A lone proline sat in the binding site of the target, a PilT protein domain protein from Clostridia, on a surface of helices and a short strand where leucines lay among charged side chains. The binder was a helical minibinder of 69 residues. All structures here were computed, and every effect on binding was inferred from them rather than measured.

Target sequence: MGAAPKVVLDTNVIISALGWNGPERRVYELCMRGQIELCLCPAILEELLRVLEYPKFKFPRSHKAALVQDLLRIATLSEPDTAPDIVKEDPADNHLLACATAAQAQFLLTGDQHLLQLSRYGSTTICTAAVFLNPAPA

Starting binder: SLASLRLREEAEAVKRLGPSMSAEDLVAFIQRAIPIDMEVAVEIFIQFYDQLPKKDRNGILFSMVRQSN

At the start, the binder's third helix lay against target K64, A65, V68 and Q69 and reached across to E46 and L49. Its fourth helix covered target P42, L45, L72 and the stretch from L77 to E79. Each mutant was made from the best design so far and compared with it.

The first mutant was E39L/Y49R, both in the third helix. Binder E39 had grazed target Q69, while Y49 lay against target E46 and L49, hydrogen bonding to the glutamate. The prediction was an improvement in binding, and both replacements were kept. The leucine settled against target A65, A66 and Q69, and the arginine formed a salt bridge with target E46, despite the like charge of target R50 nearby. Either could have supplied the gain.

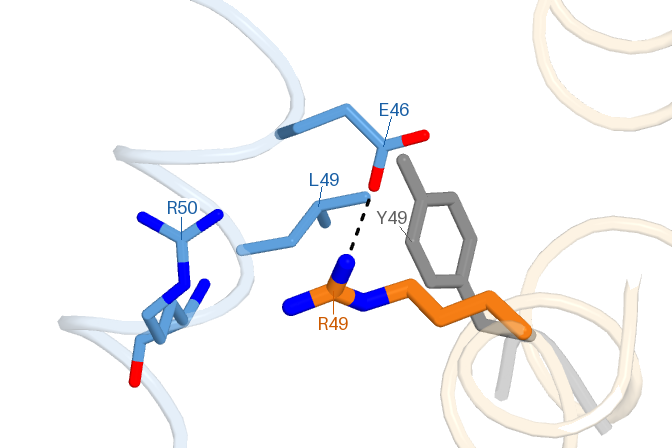
Y49R beside target E46, L49 and R50, with the old side chain gray, the new one orange and target residues blue. In every panel, a dashed line is a polar contact in that particular model; the text counts only contacts that most of the models share.

L39R then replaced that leucine, which had touched target A65, A66 and Q69. My read of the models was a probable gain in affinity, and the arginine was carried forward. It hydrogen bonded to target Q69, and binder R49 picked up a salt bridge to target E53. Those polar contacts may have outweighed the lost nonpolar ones.

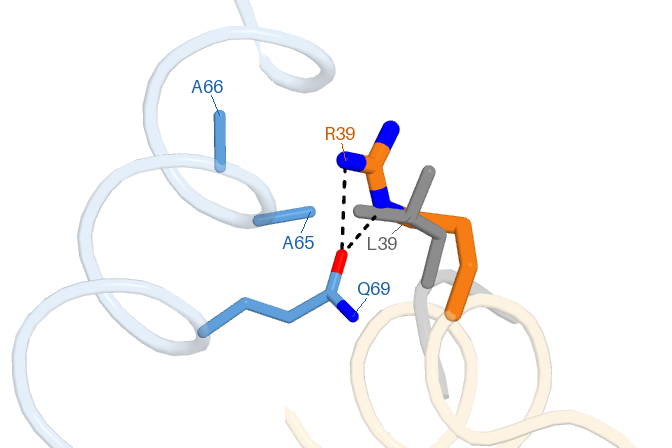
L39R with target A65, A66 and Q69.

N58D put a charge in the fourth helix, where the asparagine rested on target P42. This mutant was expected to bind less avidly and was dropped. The aspartate still met the proline but lay close to target E46 and E79, so repulsion was the likely cost.

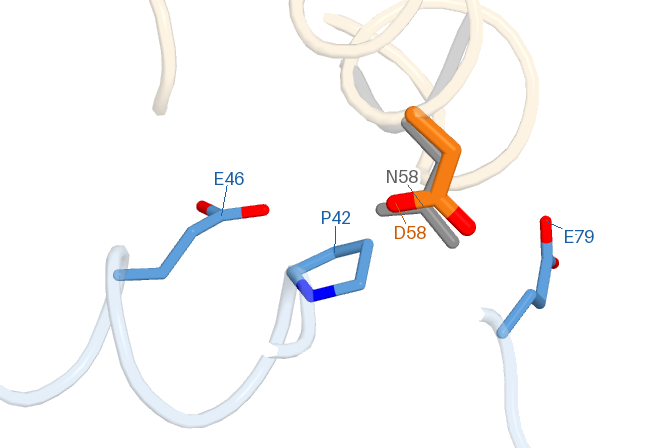
N58D with target P42, E46 and E79.

R49F removed the binder arginine that bridged target E46 and E53 and leaned on target L49. The predicted binding call was a loss, so the arginine stayed. The ring touched target E46 and L49, but that apparently could not make up for the salt bridges.

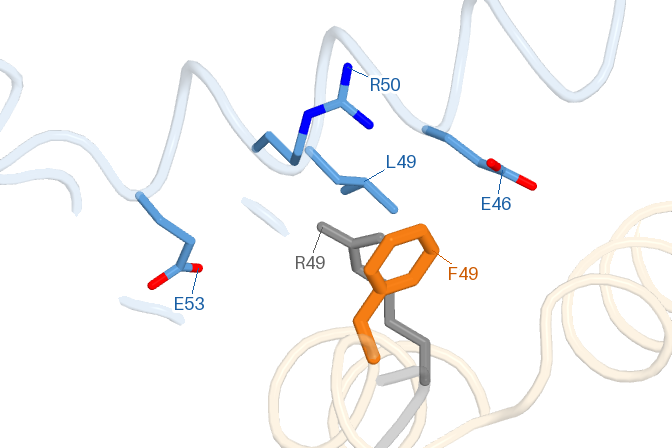
R49F with target E46, L49, R50 and E53.

R39Q/L61F changed the hydrogen-bond partner of target Q69 and a leucine seated on target P42 and L45. Modelled binding was essentially unaltered, and neither was kept. The glutamine held on to target Q69 and added a bond to the backbone of target S62. The phenylalanine spread to target E46 and L49, while binder R49 lost its bridge to target E53. Gains and losses may have cancelled.

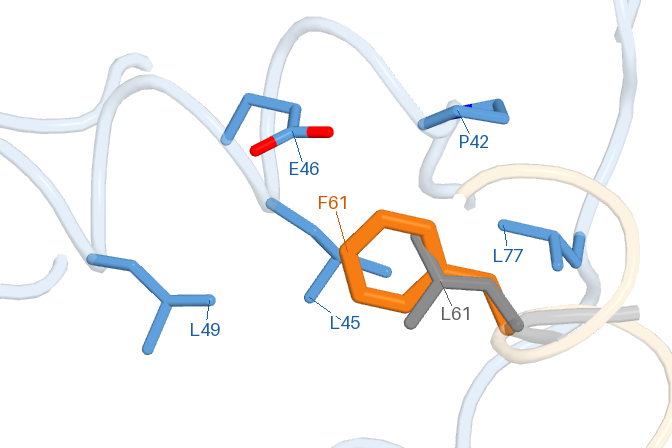
L61F with target P42, L45, E46, L49 and L77.

F62T shortened the fourth-helix side chain that lay across target L77, S78 and E79. Computed binding was much weaker, and the mutant was discarded. Threonine only brushed target P42 and E79, and binder M38 and R39 lost contacts with target Q69. The ring seemed to have been steadying more than its own patch.

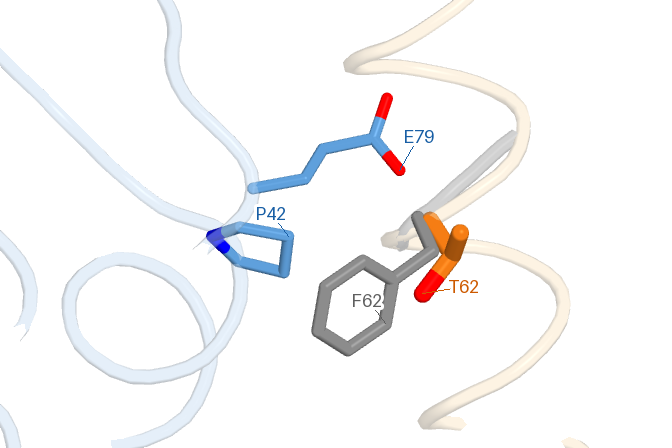
F62T with target P42 and E79, the old binder laid onto the new pose.

In R39K/R57E, the first arginine had been bonded to target Q69 and the second, in the fourth helix, salt bridged to target E46. What came out was a steep predicted decline in binding, and both arginines stayed. The lysine lay along target S62, A65 and A66 without the hydrogen bond, and the new glutamate faced target E46. I suspected the charge reversal, though the pair could not be separated.

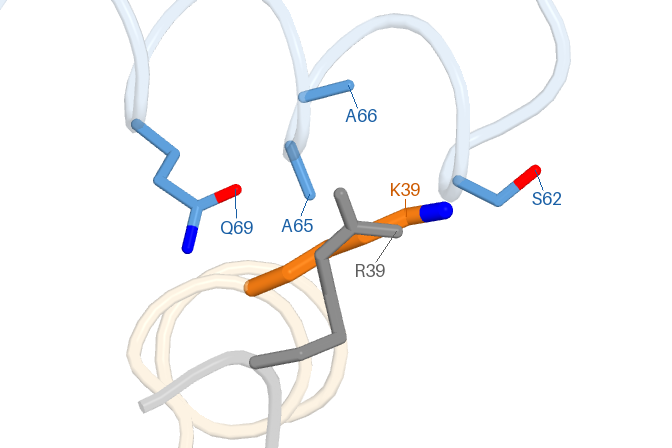
R39K with target S62, A65, A66 and Q69.

N58Y returned to the asparagine on target P42. The models pointed to a probable loss in affinity, so it was not adopted. Tyrosine also rested on the proline, and the contacts offered no clear explanation.

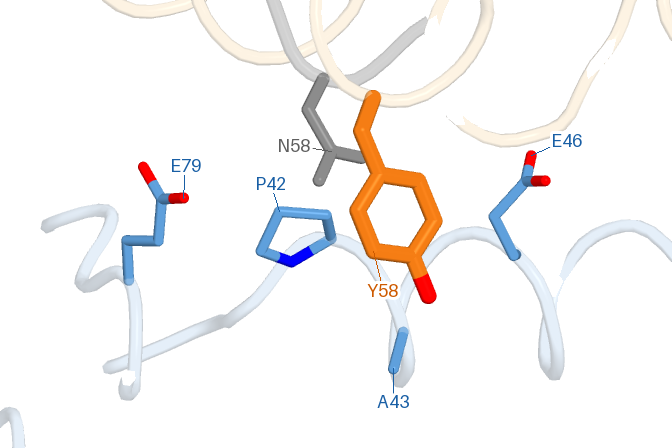
N58Y with target P42, A43, E46 and E79.

R39Q/I46Y altered the arginine bonded to target Q69 and a third-helix isoleucine touching target K64 and A65. This mutant was predicted to bind less avidly and was set aside. The glutamine now met only target A65, the tyrosine lay over by target R50 and E53, and binder V42 lost target A65. The ring may have been too bulky for the isoleucine's seat, but it was never tried alone.

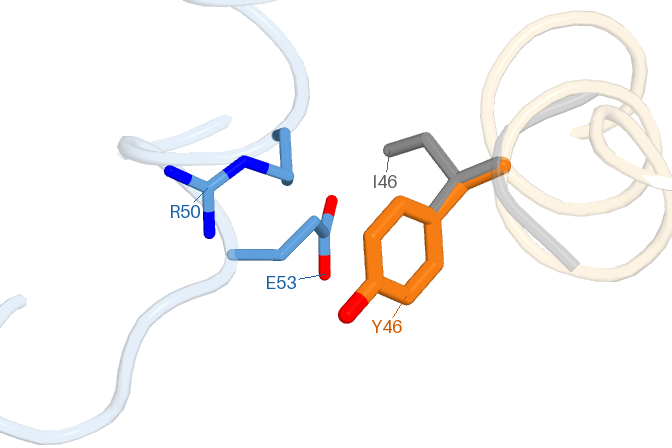
I46Y with target R50 and E53, the old binder laid onto the new pose.

F62L put another hydrophobic residue in place of the ring on target L77, S78 and E79. The computed call was a large loss, and phenylalanine remained. Leucine touched target P42 and E79 but missed L77 and S78. Taken with the threonine, this suggested that the position needed the ring's reach and flat face.

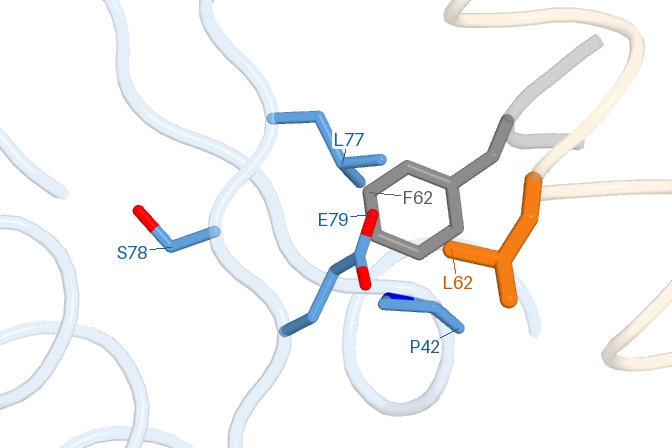
F62L with target P42, L77, S78 and E79.

R39L/M64I changed the arginine at target Q69 and a fourth-helix methionine on target L72. Predicted binding stayed about the same, and the pair was not kept. The leucine touched target A65, and the isoleucine preserved the contact with target L72. Since arginine had earlier beaten leucine at binder position 39, either its advantage depended on context or the isoleucine compensated.

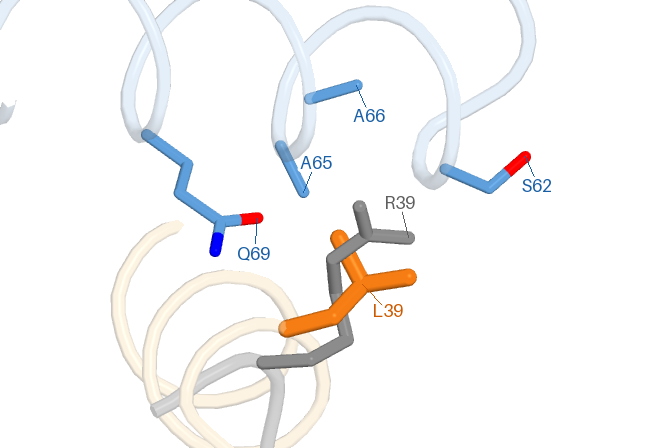
R39L with target S62, A65, A66 and Q69.

R57Y replaced the binder arginine that lay against target E46 and formed a salt bridge with it. Computed binding was tighter, and this became the best design so far. Tyrosine hydrogen bonded to the same glutamate and lay against it, while binder R49 gained contact there and binder L61 reached target L72. A neutral donor with a broad face apparently served well, even though binder D50 now sat near target E46.

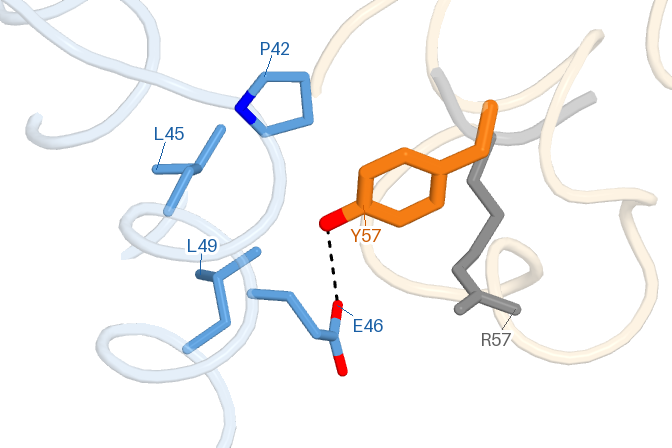
R57Y with target P42, L45, E46 and L49.

M64R introduced a charge where the methionine touched target L72. The result was a sharp predicted decline in binding, and it was rejected. The binder could no longer be placed reliably, so there were no new contacts to read. A charged group probably suited that leucine poorly, whereas isoleucine had been tolerated.

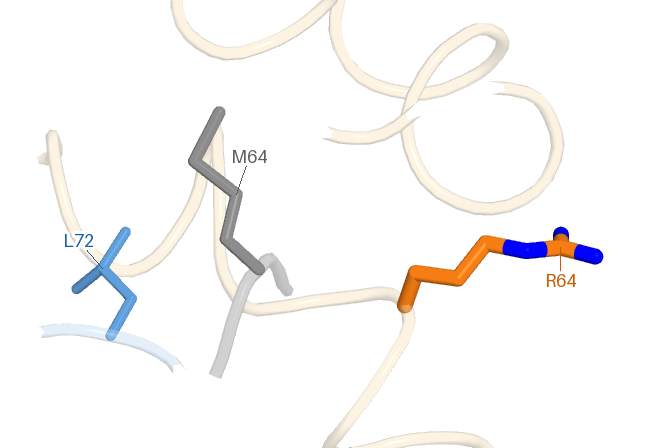
M64R with target L72, the mutant laid onto the earlier design's pose.

L17E/N58D combined a first-helix position that had no consistent target contact with the asparagine, which by now touched target P42 and hydrogen bonded to target E79. My read was a large loss in predicted affinity, and neither went forward. Again the models gave no dependable placement. Aspartate had already fared poorly here, and L17E may have added to the cost by disturbing the binder's fold.

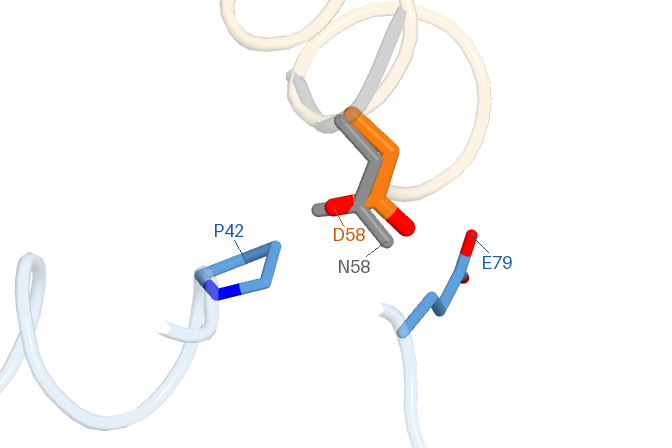
N58D with target P42 and E79, the mutant laid onto the earlier design's pose.

N58M/V65I replaced that same asparagine at target P42 and E79, along with a fourth-helix valine on target L72 and L77. The mutant was expected to bind far less avidly and was dropped. The binder shifted, leaving the methionine skimming target P42 and E46 and the isoleucine on target P42 and L77. Binder R49 lost its bridge to target E46. Losing the asparagine's hydrogen bond may have contributed, but neither replacement was isolated.

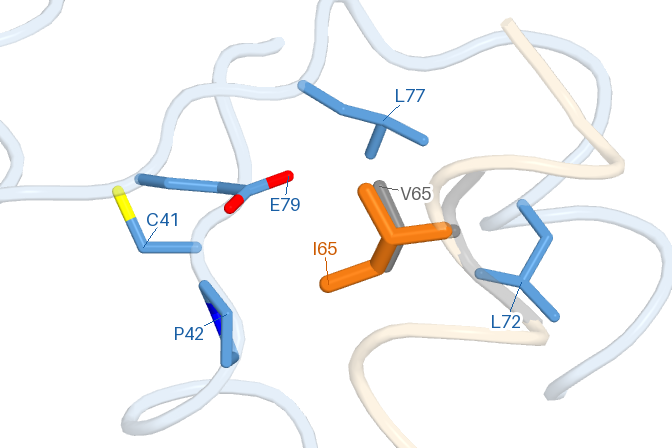
V65I with target C41, P42, L72, L77 and E79, the old binder laid onto the new pose.

N69Q lengthened the binder's last residue, which hydrogen bonded to the backbone of target R73. The modelled call was no real change, so asparagine stayed. Glutamine bonded to the backbone of target L72, R73 and A75, while binder L61 lost target L72. Extra hydrogen bonds at an exposed chain end may be worth little, since water competes for them.

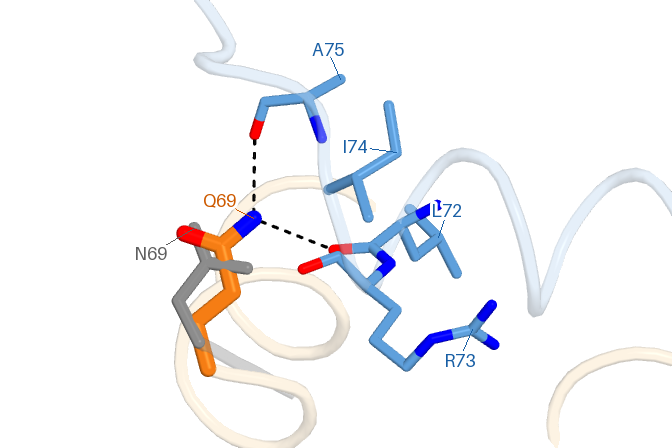
N69Q with target L72, R73, I74 and A75.

L61E/S68Q changed the leucine on target P42, L45 and L72 and a serine touching target R73. Predicted binding was greatly reduced, and both were discarded. The binder took a different pose, with the glutamate just grazing target D70 and the glutamine finding no lasting partner. The cost of burying a carboxylate on a nonpolar patch was the likelier cause, although S68Q could have contributed.

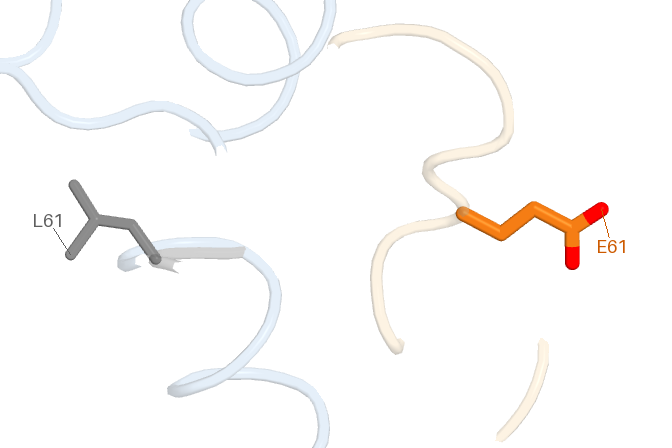
L61E, with the old binder laid onto the new pose and no target residue close enough to draw.

Q47E/V65W altered a third-helix glutamine that grazed target R61 and the valine on target L72 and L77. Computed binding was tighter, and both were carried forward. The glutamate formed a salt bridge with target R61. The tryptophan covered target L72, T76 and L77 and hydrogen bonded to the backbone of target A75. Each looked well matched to its surroundings, and the credit could not be divided.

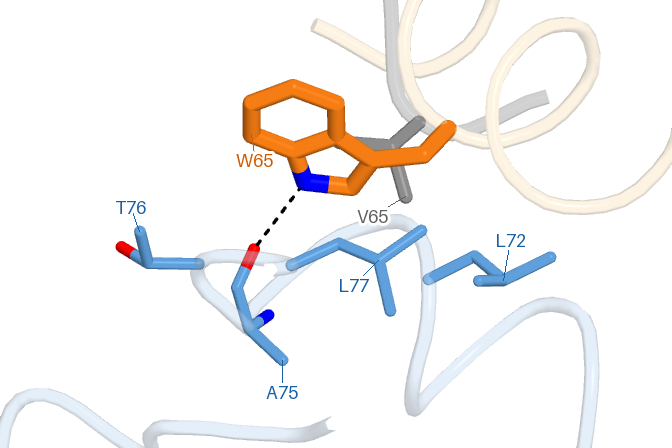
V65W with target L72, A75, T76 and L77.

I46T/R49I replaced the isoleucine on target K64, A65 and V68 and the arginine bridging target E46 and E53. The prediction was a decline in binding, so neither was kept. Both new side chains made only glancing contact, and binder R39 let go of target A65 and Q69. Binder Y57 gained backbone hydrogen bonds, but these apparently did not repay the lost packing and salt bridges.

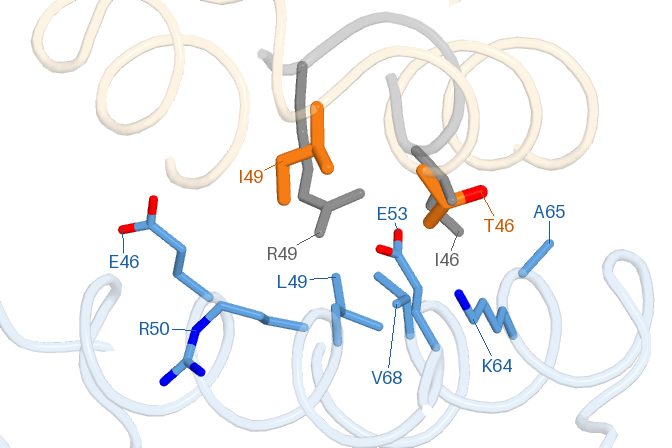
I46T/R49I with target E46, L49, R50, E53, K64, A65 and V68.

The best design overall was the one reached with Q47E/V65W, carrying E39R/Q47E/Y49R/R57Y/V65W relative to the start. It was predicted to bind far better than the starting binder, with a confidently modelled interface.

Final binder: SLASLRLREEAEAVKRLGPSMSAEDLVAFIQRAIPIDMRVAVEIFIEFRDQLPKKDYNGILFSMWRQSN

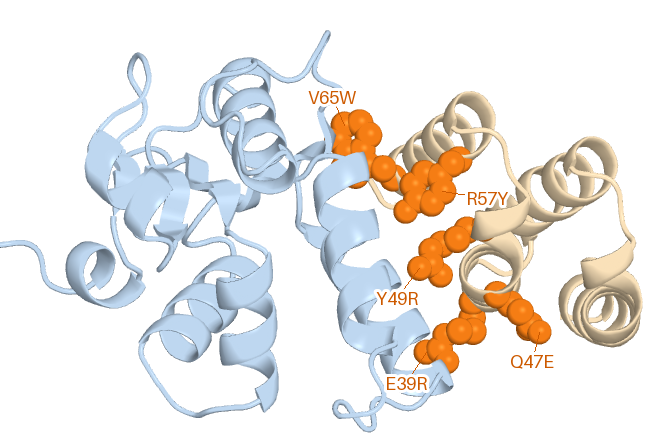
The final complex, with the target pale blue, the binder pale orange and the side chains that differ from the start as orange spheres.

For this target, the predictions favored a hydrophobic core built from two binder helices. The fourth supplied F62 across target L77 to E79, nonpolar residues at 61 for target P42 and L45 and at 64 for target L72, and W65 beside the strand. The third laid V42 and I46 on target A65 and V68.

Around that core, they favored matched polar partners: binder R49 for target E46 and E53, Y57 for target E46, and N58 between target P42 and E79. Binder E47 complemented target R61 but, like W65, was supported only as part of a pair. Arginine at binder 39 suited target Q69, though that position was more forgiving, and glutamine did about as well as asparagine at the binder's end.

The predictions argued against shrinking binder 62, putting charge at 61 or 64, and adding acids at 57 or 58 near the target's glutamates. They also disfavored giving up N58, or trading R49 for a nonpolar side chain.